The target is the ethyl tert-butyl ether degradation protein EthD from Rhizobiaceae.

Target sequence: MSTQALLIVHTDVPNEADRASFDQWYDRHLPEALHVFGALRAWRTWSRTDPSKHTAFYEFSSLEEANAAIQSPGNEFDAKWGGRATRTRDIVEVAQRLPD

Starting minibinder sequence: SLEKREKLEELEERLEETIQEGKEDVKKAKKKAERIRAVFDFYGAIEALEDENEDVEDAKELVESYKSRFDFIIRQQ

All structures and effects on binding described here are computed predictions, and none has been tested by experiment.

Q: In the starting design, which serves as the first baseline, binder F40 packs against target H29, A33, V36, F37 and E76. What does F40L do?

A: The change is predicted to be harmful and is not kept. L40 reaches only target V36. Leucine is still hydrophobic, but it probably cannot span the patch that the broad phenyl ring covers.

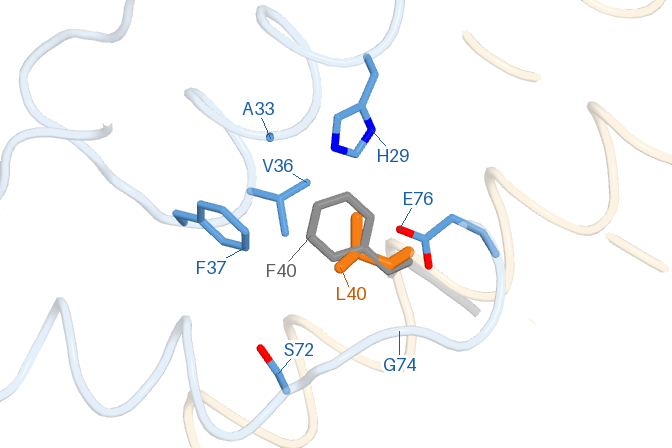
F40L, with the old side chain in gray, the new one in orange, and target residues including H29, A33, V36 and F37 in blue. The close-ups each come from a single predicted structure, whose polar contacts are dashed; a bond that most other predictions lack is treated as absent in the text.

Q: Binder A33 rests against target A68 and Q71, while binder R37 hydrogen-bonds to the backbone of that glutamine. How does A33L/R37K fare?

A: It scores far below the baseline, and the binder can no longer be placed reliably on the target. Leucine may crowd the space that alanine occupies, or lysine may miss the backbone bond, but this candidate cannot separate the two.

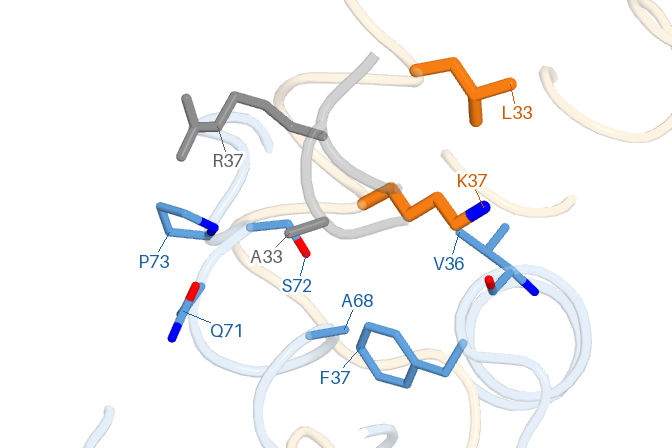
A33L/R37K laid onto the baseline pose, near target A68, Q71, S72 and P73.

Q: R37Y/F40N replaces the binder's link to the target Q71 backbone and the ring lying against target A33, V36 and F37. What follows?

A: The pair is predicted to be very harmful, leaving no dependable model of the complex. A short, polar asparagine seems a poor match for a hydrophobic patch, though the tyrosine may add to the damage.

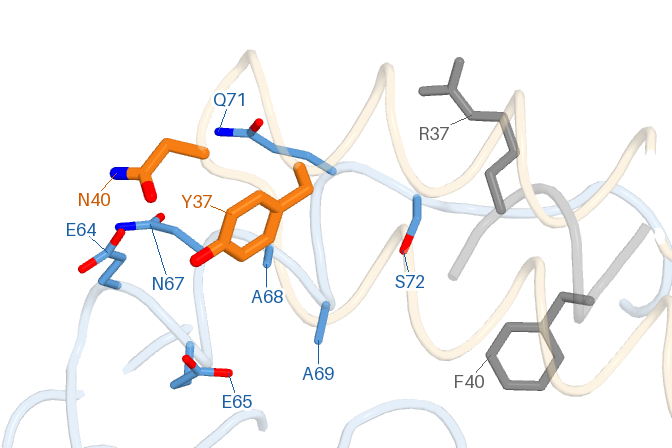
R37Y/F40N superimposed on the baseline pose, with target E65, A68, Q71 and S72.

Q: Binder R75, on helix 3, touches target H35, while binder F40, on helix 2, covers the hydrophobic patch. Where does F40M/R75H rank?

A: Far below the baseline, with an uncertain binding mode. Methionine is nonpolar but flexible, and may substitute poorly for a flat, rigid ring. The histidine's share in the result is unknown.

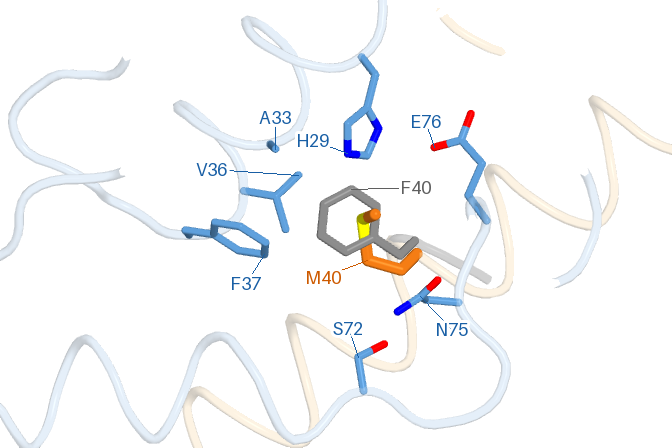
F40M among target H29, A33, V36, F37 and E76.

Q: Binder Y43 lies against target E32, one helical turn from where binder F40 meets the patch. What is the effect of F40Y/Y43K?

A: It is predicted to be strongly harmful, and no clear bound arrangement emerges. Lysine might be expected to pair with target E32, but any such benefit is apparently outweighed by the loss of the ring at 43, a hydroxyl in nonpolar surroundings at 40, or both.

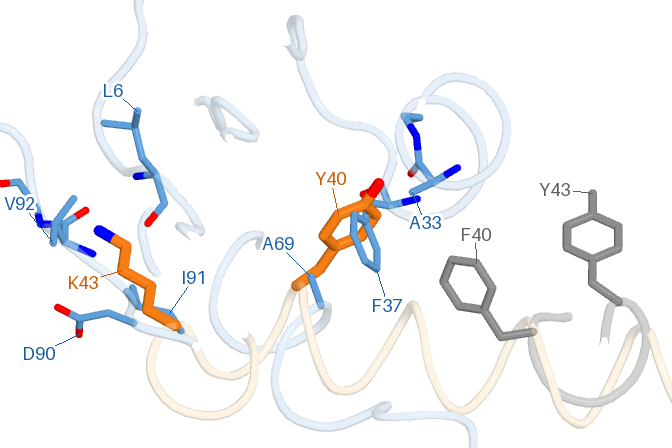
F40Y/Y43K laid onto the baseline pose, with target residues including A33, L34, F37 and A69.

Q: Binder E50 only grazes target R28, whereas binder F40 sits squarely on the patch. How does F40Y/E50F compare with the baseline?

A: It scores far below, and its placement is unreliable. F40Y is shared with the previous candidate, which casts suspicion on the hydroxyl. However, E50F also removes a negative charge near a target arginine and may leave a hydrophobic ring exposed.

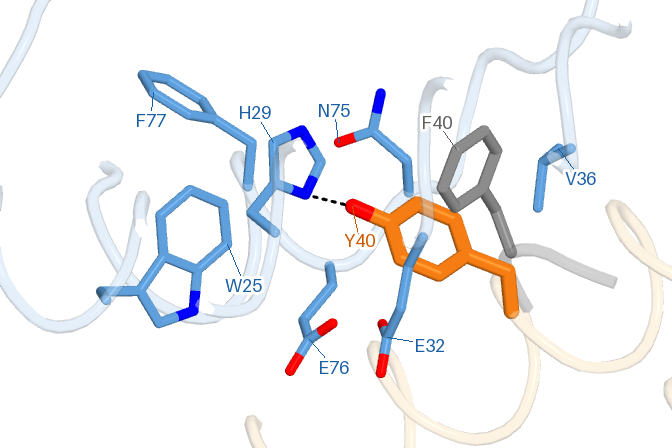
F40Y with target W25, H29, E32, V36 and E76.

Q: Binder I36 nestles among target V36, F37, A68 and S72, and binder R75 meets target H35. What happens with I36F/R75L?

A: The candidate is predicted to be very harmful and yields no trustworthy pose. Phenylalanine may be too bulky for the space that isoleucine fills, although an effect of R75L cannot be excluded.

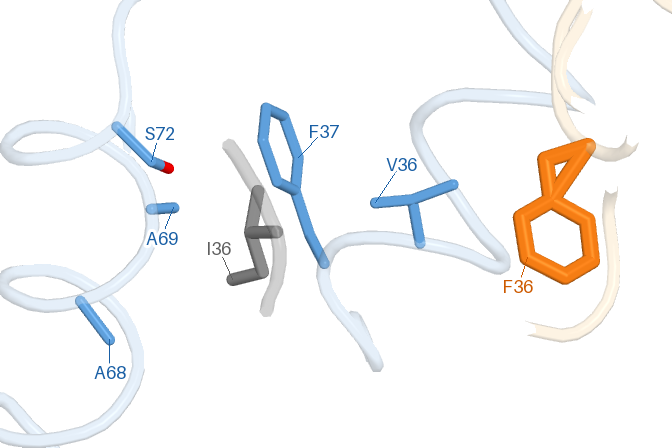
I36F overlaid on the baseline pose, beside target V36, F37, A68 and S72.

Q: Binder K32 forms a salt bridge with target E65, touches target A68 and hydrogen-bonds to the target F37 backbone. Binder R37 bonds to the target Q71 backbone. What does K32V/R37L do?

A: It falls far below the baseline, with no well-defined complex. Neither new side chain can form a hydrogen bond or salt bridge, so lost polar anchoring is a plausible cause.

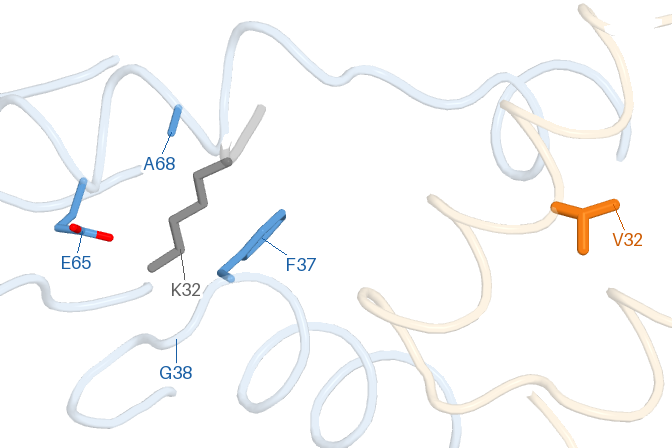
K32V laid onto the baseline pose, near target F37, G38, E65 and A68.

Q: Binder E47 hydrogen-bonds to target W25 and forms a salt bridge with target K80. How does E47Q fare?

A: It is predicted to be harmless, scoring about level with the baseline, which remains the starting design. Q47 loses both polar interactions but leans against target K80. A negative charge here therefore seems dispensable.

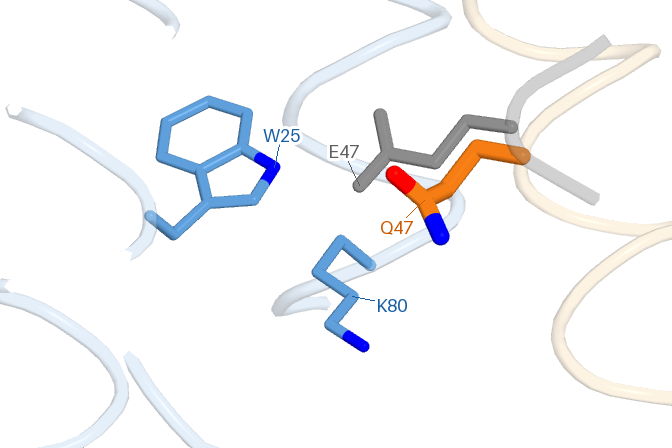
E47Q beside target W25 and K80.

Q: R37E reverses the charge of the binder residue that bonds to the target Q71 backbone. What is the result?

A: The change is predicted to be helpful, and this candidate becomes the baseline. E37 lies along target P73, G74 and N75, hydrogen-bonding to S72 and N75 and to the backbone of G74 and N75. A carboxylate probably suits this spot, where a loop enters a helix and backbone NH groups are available as donors. That seems to outweigh losses elsewhere: binder K32 gives up its bond to target F37 and its packing against E65, and binder A33 loses touch with target A68.

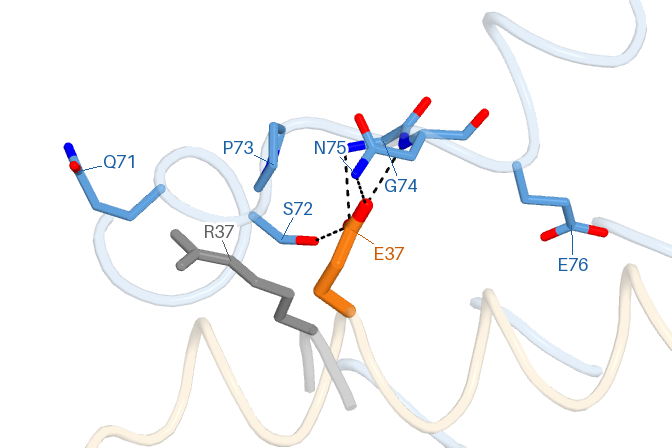
R37E alongside target Q71, S72, P73, G74, N75 and E76.

Q: In this baseline, binder E47 bonds to target W25, forms a salt bridge with target R28 and sits near the like charge of target E76. Binder R75 has no persistent contact. How does E47Y/R75E score?

A: Below the baseline, so the pair is set aside. Y47 keeps a hydrogen bond to target W25 and packs against W25, E76, A79 and K80, while E75 makes no lasting contact. The binder shifts: its K32 and D41 gain bonds to target F37 and N75, but its E37 loses those to target S72 and G74, and its I36 parts from S72. Disturbing the hold on the loop may cost more than the new contacts return.

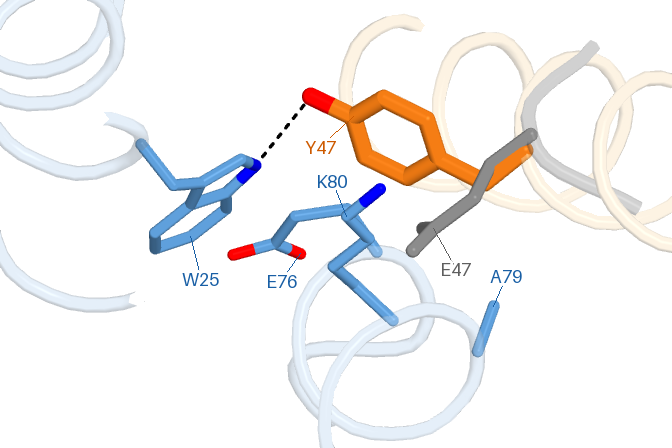
E47Y with the old binder laid onto the new pose, near target W25, E76, A79 and K80.

Q: Binder F40 now covers target H29, A33, V36 and F37, and binder K67 forms a salt bridge with target E32. What does F40D/K67R bring?

A: It is predicted to be severely harmful, and the binder's position becomes uncertain. Arginine preserves the positive charge, so the likelier cause is aspartate, whose charge would be costly to bury against nonpolar side chains.

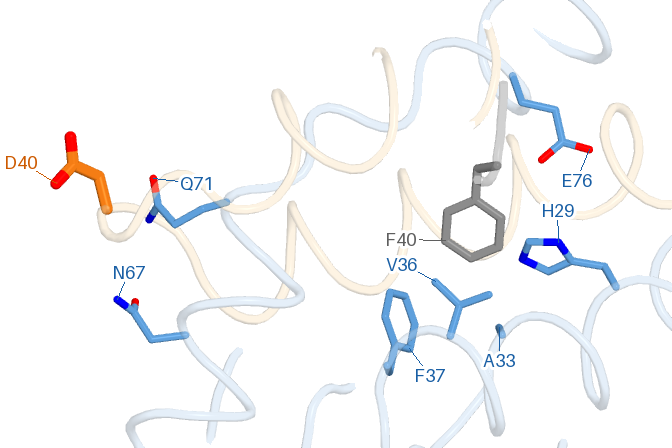
F40D superimposed on the baseline pose, with target H29, A33, V36 and F37.

Q: Binder I36 contacts target V36, F37 and S72, and binder G44 just brushes target E76. Where does I36V/G44N land?

A: It scores far below the baseline, without a convincing docked structure. Valine may underfill the isoleucine's space, or asparagine may intrude where glycine allows a close approach.

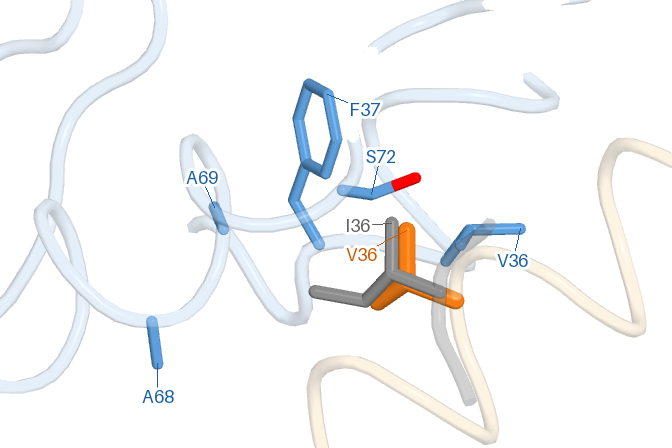
I36V among target V36, F37, A68, A69 and S72.

Q: Binder A33 touches target Q71, and binder Y43 rests on target E32 and V36. What is expected of A33M/Y43K?

A: The pair is predicted to be very harmful, and the model is too uncertain to show new contacts. Extra bulk at 33 and lost aromatic packing at 43 are both plausible reasons.

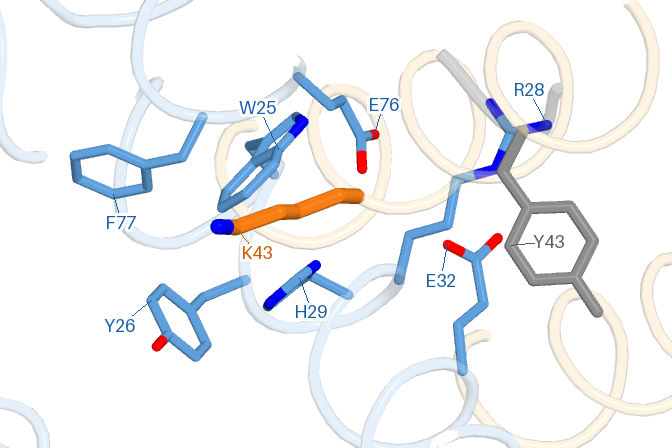
Y43K overlaid on the baseline pose, near target W25, R28, H29 and E32.

Q: Binder I36 and F40 both press on target V36 and F37. How does I36L/F40Y fare?

A: It scores far below the baseline and settles into no reliable pose. Both changes are chemically modest, which suggests that this patch is sensitive to side-chain branching, an added hydroxyl, or both. Every candidate carrying F40Y has scored poorly, but each has also carried another change.

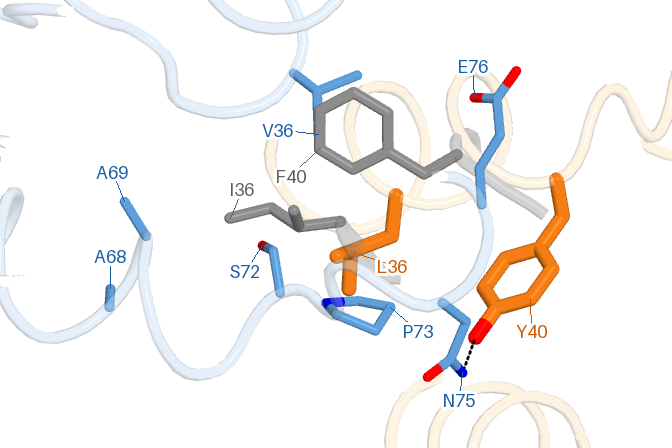
I36L/F40Y with target V36, A68, S72 and E76.

Q: Binder A33 contacts target Q71, while binder K60, on helix 3, has no regular partner on the target. What does A33S/K60E do?

A: It scores above the baseline, and both changes are carried forward. S33 touches target A68 as well as Q71, and E60 makes no stable contact. Serine may fit this close approach more snugly, or K60E may act through overall charge or helix stability. Neither can be credited alone.

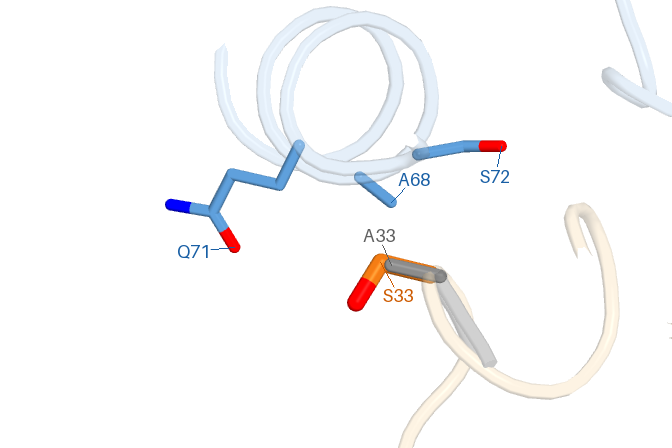
A33S beside target A68, Q71 and S72.

Q: With binder S33 lying against target A68 and Q71, what is the effect of S33R?

A: The change is predicted to be strongly harmful, so serine stays. R33 keeps target Q71 but loses A68. Binder E37 also loses packing against target G74, as does binder Y43 against target V36. Binder K32 and R75 regain contact with target F37 and H35, evidently without compensating. Position 33 probably needs a small residue, consistent with the candidates that carried leucine or methionine there.

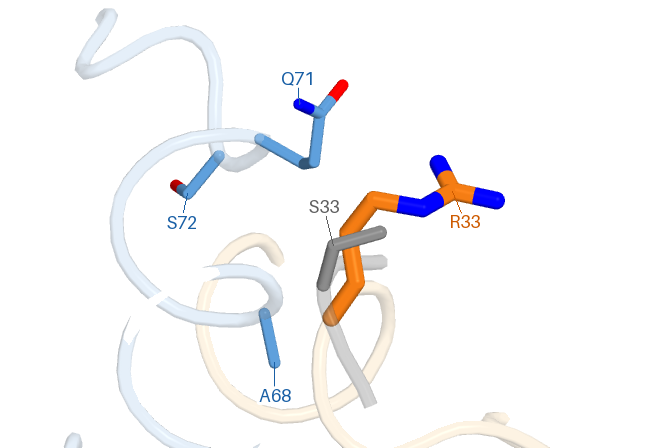
S33R next to target A68, Q71 and S72.

Q: Binder E47 now bonds to target W25 and forms a salt bridge with target K80, still near target E76. Binder R75 has no persistent contact. How does E47Y/R75E fare on the baseline that includes A33S/K60E?

A: Here the pair is predicted to be helpful and is kept. Y47 packs against target R28 and E32 and hydrogen-bonds to E32, while E75 still has no steady partner. Binder K32 recovers its bond to the target F37 backbone, and binder K67 is no longer close to the like charge of target R28. On the earlier baseline, the same pair put the tyrosine by target W25 and K80 and cost hydrogen bonds to the loop. Its value probably depends on whether the ring finds a seat that leaves those bonds intact, though the contacts do not reveal why A33S/K60E alters that seat.

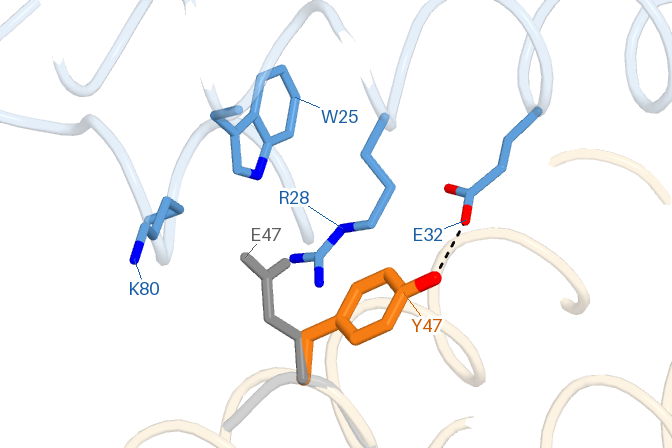
E47Y with target W25, R28, E32 and K80.

The best design overall carries A33S/R37E/E47Y/K60E/R75E. It scores far above the starting design, and its interface is predicted with confidence.

Final sequence: SLEKREKLEELEERLEETIQEGKEDVKKAKKKSERIEAVFDFYGAIYALEDENEDVEDAEELVESYKSRFDFIIEQQ

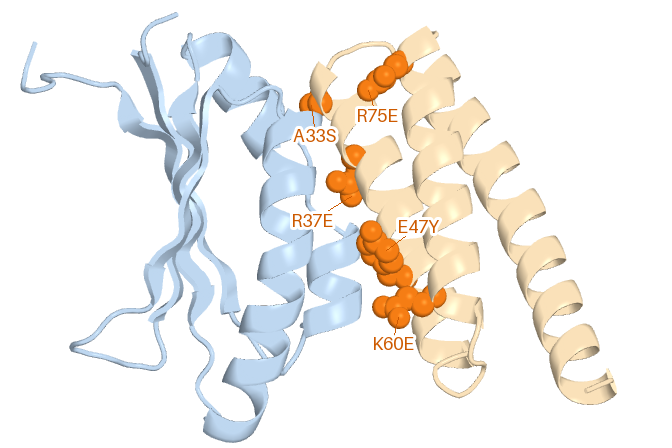
The whole final complex, with the target in pale blue, the binder in pale orange and the side chains that differ from the start as orange spheres.

The predictions favor a binder whose second helix lays I36, V39 and F40 on the hydrophobic surface around target V36 and F37. Phenylalanine is preferred to leucine at 40. Keeping I36 and Y43 also looks prudent, although that evidence comes only from paired changes. Beside this core, the models favor a small residue at binder position 33 and a glutamate at 37 that accepts hydrogen bonds from target G74 and N75.

Around the rim, binder K32, E50, D51 and K67 form modeled salt bridges with target E65, R28, K80 and E32, respectively. Binder position 47 need not be charged, and tyrosine there, together with R75E, is favored only on the baseline containing A33S/K60E. The predictions argue against bulk at 33, smaller or more polar residues at 40, replacing both 32 and 37 with nonpolar side chains, and gaining contacts at the edge by loosening the hold on the target's loop.